Fitting a nanobody to an exposed strand of SsrA-binding protein

An exposed beta strand poses a layered chemical problem. Its backbone offers hydrogen bonds to any chain that can lie alongside it, but the partner must also suit the side chains around it. On SsrA-binding protein from Deinococcus, the site studied here combined a valine-rich strand, a helix bearing arginines and a loop with both acidic and basic residues.

The target sequence was: MSVVYVNRRANFEYEILERYEAGIVLTGTEVKSIRAGGVDFRDAFARLEDGNIELEGLYIPTYDKGSYNNHEPRRKRRLLLHRSEIQKLRKALVQKGLTLVPTKMYFKGQYVKVEVAVARGKKLHDKRRAEAEKTMKRELREL

The starting nanobody was: QVQLQESGGGLVQPGGSLRLSCAASGTDVSENTMGWYRQAPGKERELVASIKPSDTLKYAESVEGRFTISRDNVKNTLYLQMNSLKPEDTAMYYCRDFKYQSWGQGTQVTVSS

Folding the sequences together gives this model.
Amino acid sequence: MSVVYVNRRANFEYEILERYEAGIVLTGTEVKSIRAGGVDFRDAFARLEDGNIELEGLYIPTYDKGSYNNHEPRRKRRLLLHRSEIQKLRKALVQKGLTLVPTKMYFKGQYVKVEVAVARGKKLHDKRRAEAEKTMKRELREL
Amino acid sequence: QVQLQESGGGLVQPGGSLRLSCAASGTDVSENTMGWYRQAPGKERELVASIKPSDTLKYAESVEGRFTISRDNVKNTLYLQMNSLKPEDTAMYYCRDFKYQSWGQGTQVTVSS
Repeated sequence: MSVVYVNRRANFEYEILERYEAGIVLTGTEVKSIRAGGVDFRDAFARLEDGNIELEGLYIPTYDKGSYNNHEPRRKRRLLLHRSEIQKLRKALVQKGLTLVPTKMYFKGQYVKVEVAVARGKKLHDKRRAEAEKTMKRELREL
Repeated sequence: QVQLQESGGGLVQPGGSLRLSCAASGTDVSENTMGWYRQAPGKERELVASIKPSDTLKYAESVEGRFTISRDNVKNTLYLQMNSLKPEDTAMYYCRDFKYQSWGQGTQVTVSS
């Protein structure tokens, strides 16, 4: 049975400008973990790094049955896009205020795909929310 | 004591819509992963949709685009909006709290022409 993961916060916190379907480089334990269901988009974003698109902050939990060759849950992961798409993203992401966020993850045949979107932050609450999270983390550490 | 009470099921024609509700007590729908499962006669219970505290959603591929999971944190209630219903969606639908692994009694959804 296949599943689809949706990043609802992205559609709430951002104005979505353009969407791209990307492949993603995964380990075997990550593919199994995605089928079992645990993916979390909370802090995930993508960025251009040395001509490639890297997905950062995506949480894929360790796979319970993959005891000694498991993956690191938040490791950086390479996205696979056509060269022309990477060049379009390069031009878009040079603009101030634009970011690249994952919006959906699913299987297409045997391969995992990630939908990423060029997005603009909505001014209304995003700064306040980020500051509240930083403040709470700081207070918890000082306890 | 966790209590989950599903409602909103019924008989509907193909292409119709239903909204299921799950009133929860003894658990906080905003702090725990919550989900909907379904079980058709002679089949195993299967995940339909779940929602994490981060608002990361998960759907069975067969329902994505037609069903929407959501919650109301003030009413402590989980919802499943079911659109474009098909005969294959006929099942008993159950609410689940993933932290306490609790289930509701279920609500029957029947889609027939």

All the structures and outcomes described here came from computer prediction, and none from experiment. Residues are numbered sequentially along each chain, without an antibody numbering scheme.

In the starting model, the binder's CDR2 loop and the framework after it ran along the target's N-terminal segment. Binder residues D55, L57, Y59 and E61 made backbone hydrogen bonds with target R8, V6, V4 and S2, respectively. Binder K52, S54 and T56 met the target loop around D40, while binder E64 formed a salt bridge with target K104. Each mutant was built on the running best and compared with it, beginning with this design.

Changing Y to R at position 59 of the binder was predicted to be severely damaging. This CDR2 tyrosine had paired its backbone with target V4 and rested against target V6. The mutant had no reliable bound structure, so its contacts could not be read. A flexible, charged side chain was probably a poor substitute for a ring beside valine.

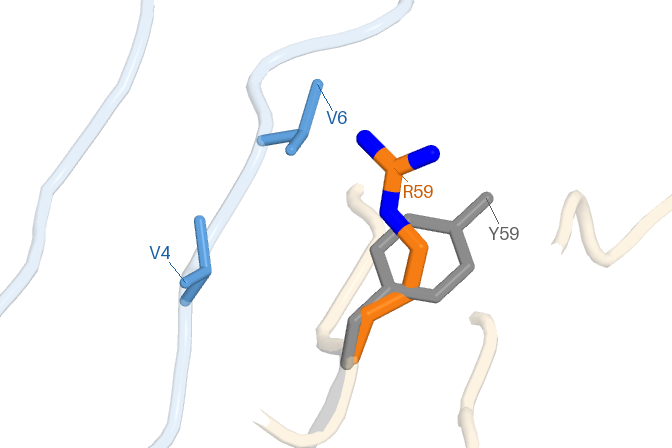
Y to R at position 59 is overlaid on the earlier pose near target V4 and V6, with the old side chain gray, the new one orange and target residues blue. In every panel, a dashed line is a polar contact in that particular model; the discussion ignores those that don't recur across predictions.

The mutant with L to T at position 57, also in CDR2, ranked far lower. Leucine had lain against target V6 and R8 while its backbone bonded to V6. With threonine, the model could not settle on a binding arrangement. Its hydroxyl may have suited this greasy spot less well than hydrocarbon did.

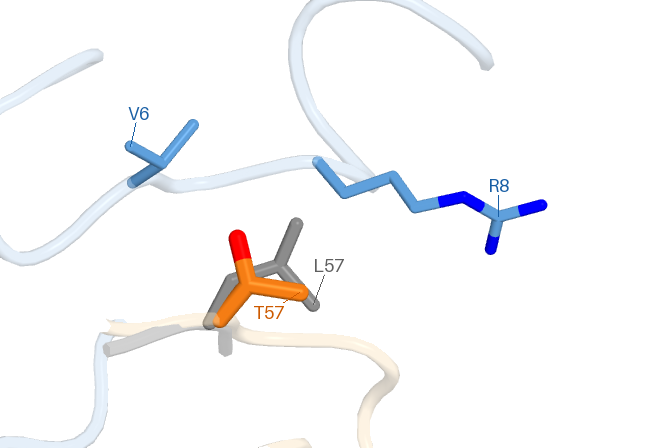
L to T at position 57 is overlaid on the earlier pose beside target V6 and R8.

Pairing S to Q at position 54 with L to I at position 57 was expected to reduce affinity sharply. The small CDR2 serine had hydrogen-bonded to target D40 and touched target R42. Glutamine added length there, while isoleucine moved a branch closer to the backbone beside target V6. No dependable pose emerged, and the blame could not be divided between them.

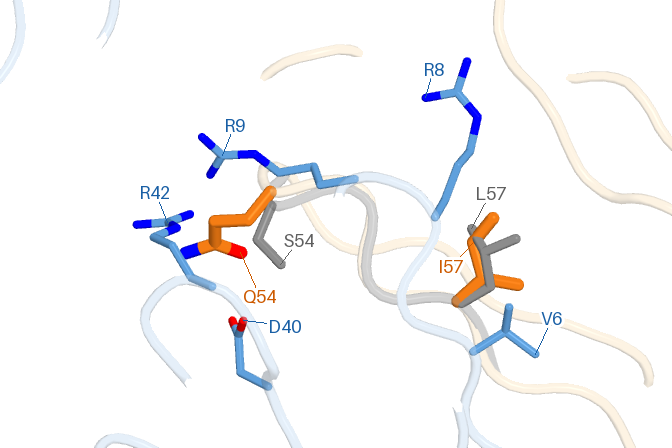
S to Q at position 54 and L to I at position 57 are overlaid on the earlier pose near target V6, R8, D40 and R42.

On its own, S to D at position 54 was predicted to bind much worse. A hydroxyl able to donate a hydrogen bond to target D40 became a carboxylate that could not, and the complex became uncertain. Repulsion from D40 plausibly outweighed any attraction to target R42.

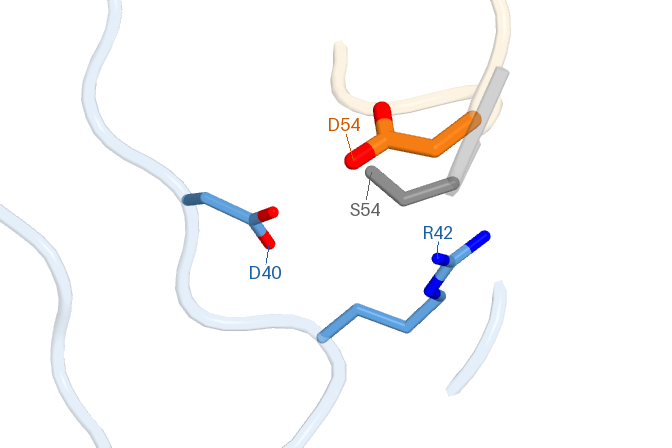
S to D at position 54 is shown with target D40 and R42.

A mutant combining S to D at position 54 with D to S at position 55 also ranked far lower. The CDR2 aspartate at 55 had formed a salt bridge with target R8, which serine cannot do. There was again no trustworthy pose, but since D54 alone had been enough for that, little could be learned about S55.

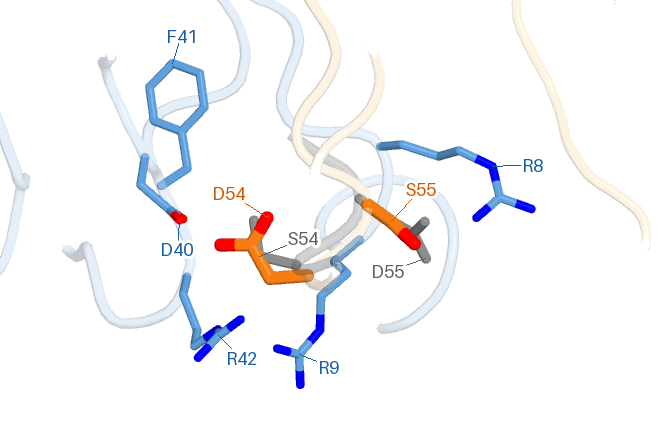
S to D at position 54 and D to S at position 55 are overlaid on the earlier pose near target R8, R9, D40 and R42.

Together, E to R at position 31 and D to E at position 55 were expected to enhance affinity, and this mutant became the running best. Position 31, in CDR1, had no consistent contact with the target before or after. E55 kept the backbone bond and salt bridge to target R8 and extended its packing to target R9, while binder K58 gained a hydrogen bond to the backbone of target G37. The longer acid may have reached the arginines more comfortably, although neither mutation was tested alone. Both were carried forward.

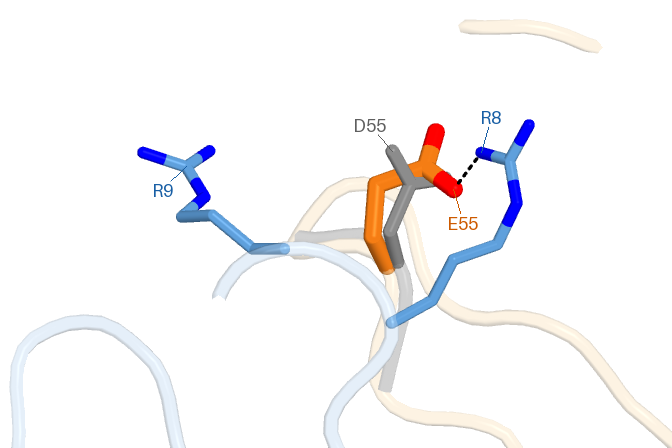
D to E at position 55 is shown beside target R8 and R9, with the old binder overlaid on the new pose.

Reversing the charge with E to R at position 55 was predicted to be highly damaging. Where glutamate had paired with target R8 and touched R9, the binder now offered another positive charge. Repulsion was a likely reason that no convincing complex was found.

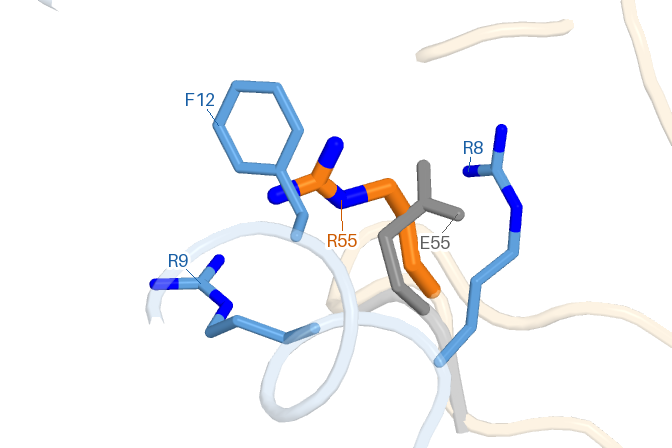
E to R at position 55 is overlaid on the earlier pose near target R8, R9 and F12.

With K to L at position 52, the binder ranked far lower. This CDR2 lysine had lain against target D40, and leucine left the pose unresolved. Although no salt bridge had been modelled there, a positive, hydrogen-bonding side chain probably suited the acidic loop better than a nonpolar one.

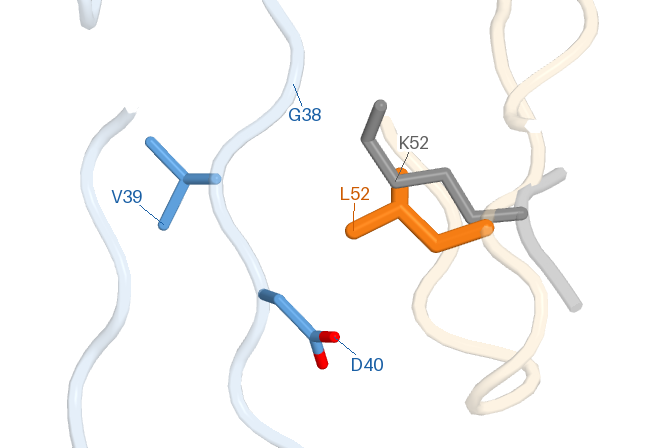
K to L at position 52 is shown with target G38, V39 and D40.

The combination of S to N at position 54 and Y to F at position 59 was predicted to bind far worse. N54 still hydrogen-bonded to target D40 but no longer touched R42, and F59 kept the tyrosine's contacts with target V4 and V6. Elsewhere, the backbone of binder I69 gained a hydrogen bond to target R8, while binder K52 left D40 and binder E61 lost its bond to target S2. These conservative changes seemed to disturb both ends of the interface, though neither could be singled out.

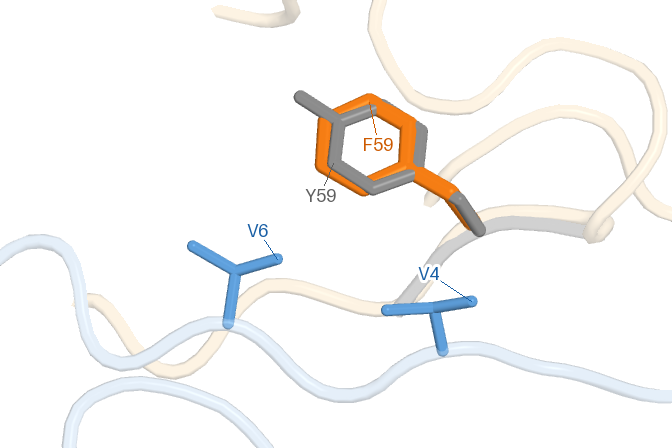
Y to F at position 59 is shown with target V4 and V6.

Making P to K at position 53 along with Y to R at position 59 was expected to reduce affinity greatly. The CDR2 proline had only grazed target R9, and lysine would bring a like charge near it. The mutant had no reliable pose, but R59 had done the same to the starting design, so the effect of K53 remained unknown.

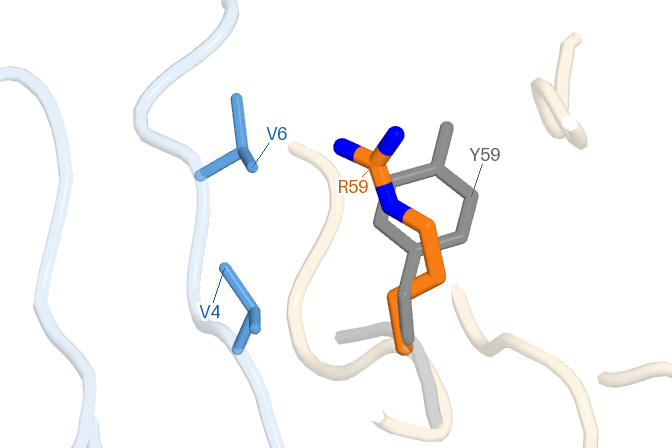
Y to R at position 59 is overlaid on the earlier pose near target V4 and V6.

Next came L to W at position 57, which ranked far lower. Leucine had fitted against target V6 and R8, whereas tryptophan yielded no credible bound arrangement. The rigid double ring may have been too bulky to let the backbones pair.

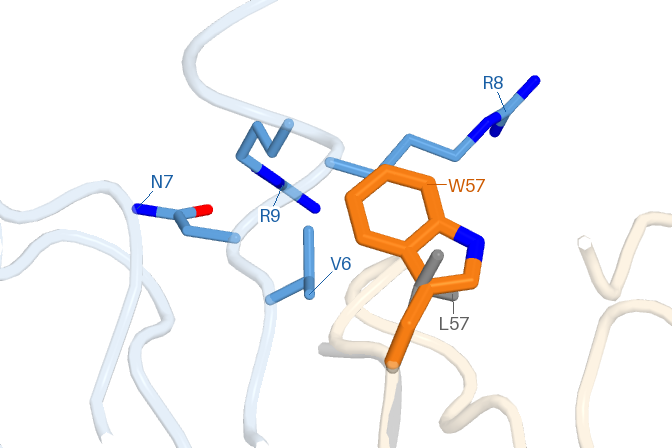
L to W at position 57 is overlaid on the earlier pose near target V6, N7, R8 and R9.

The mutant carrying E to D at position 55 and K to Y at position 58 was predicted to bind worse. D55 retained the backbone bond and salt bridge to target R8 but lost its packing against R8 and R9. In CDR2, Y58 covered target V3, Y5 and G37 as lysine had, and the hydrogen bond to the G37 backbone passed from position 58 to binder K52. The shorter acid, the larger ring or both could have been responsible.

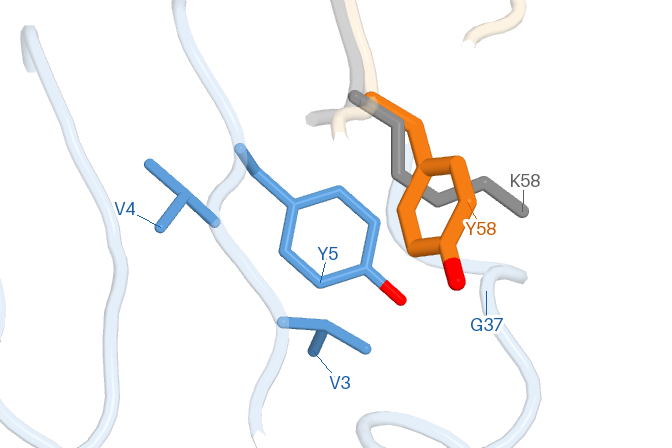
K to Y at position 58 is shown with target V3, V4, Y5 and G37.

Substituting S to W at position 54 was predicted to be very damaging, and no pose could be trusted. Serine's compact hydroxyl had reached target D40 right beside R42. Tryptophan probably could neither fit that space nor reproduce the bond.

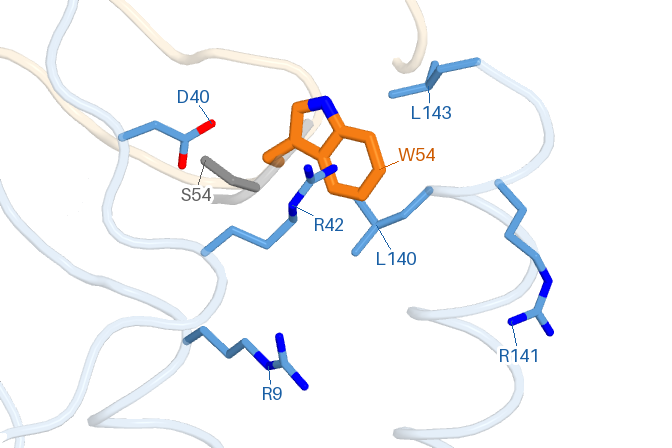
S to W at position 54 is shown with nearby target residues, including R9, D40 and R42.

For Y to E at position 59, the prediction was much weaker binding. The backbone bond to target V4 survived, but contact with V6 vanished and the binder shifted. Binder E61 lost its bond to target S2, and binder E64 lost both its packing on V4 and its salt bridge with target K104. This suggested that the ring helped hold the neighboring framework in place.

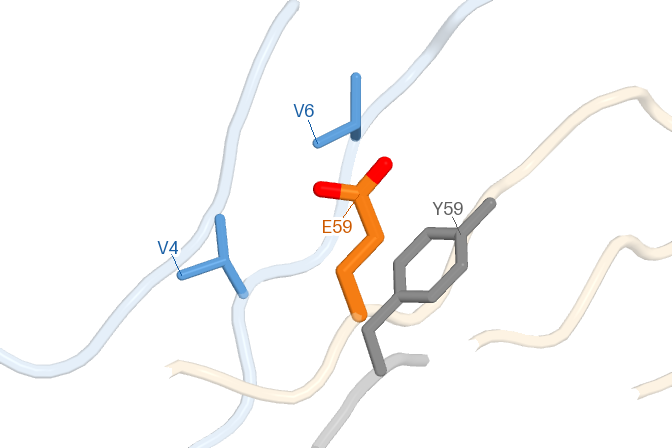
Y to E at position 59 is shown with target V4 and V6.

Introducing L to Q at position 57 with Y to M at position 59 gave a mutant that ranked lower. Both backbone bonds held and Q57 still touched target R8, but neither side chain packed against target V6. Binder E61 gained contact with target V4, while binder K52 left D40 and K58 lost its bond to G37. Uncovering V6 may have contributed, though the contacts did not explain why this pair cost less than the single changes tried at these positions so far.

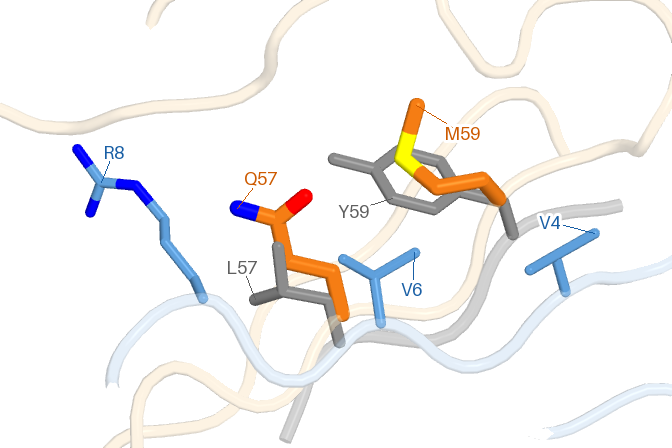
L to Q at position 57 and Y to M at position 59 are shown with target V4, V6 and R8.

The single mutation K to L at position 58 was predicted to be strongly advantageous, and it was carried forward in the new running best. Leucine kept the contacts with target V3, Y5 and G37. It could not make lysine's hydrogen bond to the G37 backbone, but binder K52 supplied one instead. That handover had also occurred in the lower-ranked Y58 mutant, so the likelier explanation was that a compact, uncharged side chain suited this largely nonpolar patch.

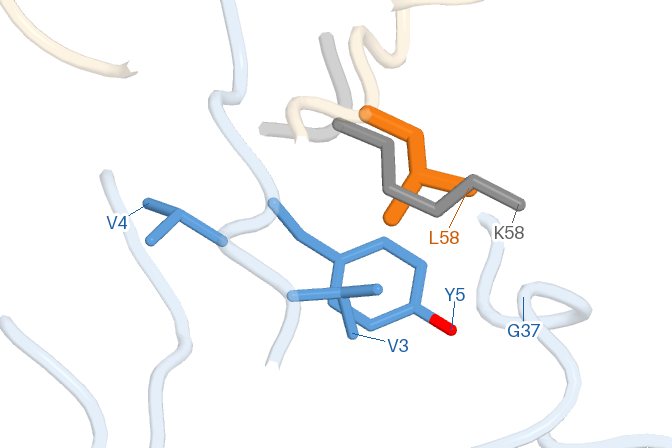
K to L at position 58 is shown with target V3, V4, Y5 and G37.

Exchanging Y to N at position 59 was expected to reduce affinity substantially. Asparagine preserved the backbone bond to target V4 but lost the contact with V6. As with glutamate, backbone pairing apparently could not make up for the missing ring.

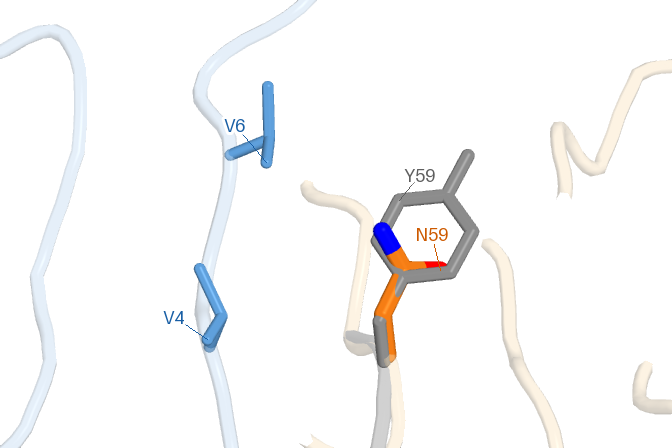
Y to N at position 59 is shown with target V4 and V6.

Shortening L to V at position 57 was predicted to be tolerated, ranking about level with the running best, which stayed in place. Valine kept the backbone bond to target V6 and the packing on R8, but its side chain no longer reached V6. Target R8 lost its salt bridge with binder E55 and gained hydrogen bonds from binder Y59 and the I69 backbone, which may have compensated. Similarly shaped threonine had fared far worse, hinting that polarity mattered more than branching, although it was tested in a different background.

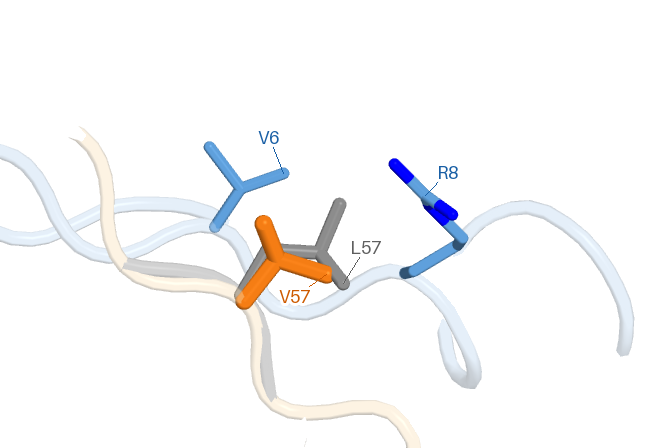
L to V at position 57 is shown with target V6 and R8.

The best design overall carried E to R at position 31, D to E at position 55 and K to L at position 58. It had a confidently modelled interface and was predicted to bind far better than the start.

Its sequence was: QVQLQESGGGLVQPGGSLRLSCAASGTDVSRNTMGWYRQAPGKERELVASIKPSETLLYAESVEGRFTISRDNVKNTLYLQMNSLKPEDTAMYYCRDFKYQSWGQGTQVTVSS

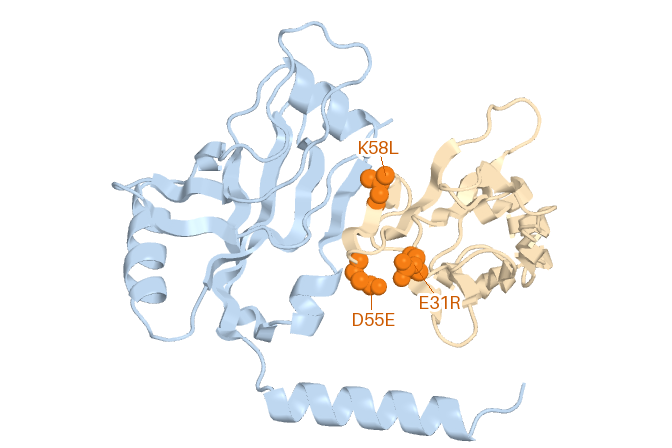
The final complex is shown with the target pale blue, the binder pale orange and the side chains that differ from the start as orange spheres.

For this target, the predictions favored a binder that paired its backbone with the exposed strand and covered the adjoining nonpolar surface. That meant leucine at binder position 58 against target V3 and Y5, tyrosine at 59 against V6, and a modest aliphatic residue, leucine or valine, at 57. Around this core, they favored lysine at 52 and a small serine at 54 by target D40, with glutamate at 55 facing R8 and R9. Binder T56 held target D40 and F41, and E61 and E64 reached S2 and K104, but these positions were never varied. The changes to avoid, by the same predictions, were leucine at 52, acid or bulk at 54, positive charge at 55, threonine or tryptophan at 57, and a charged or small polar replacement for the ring at 59.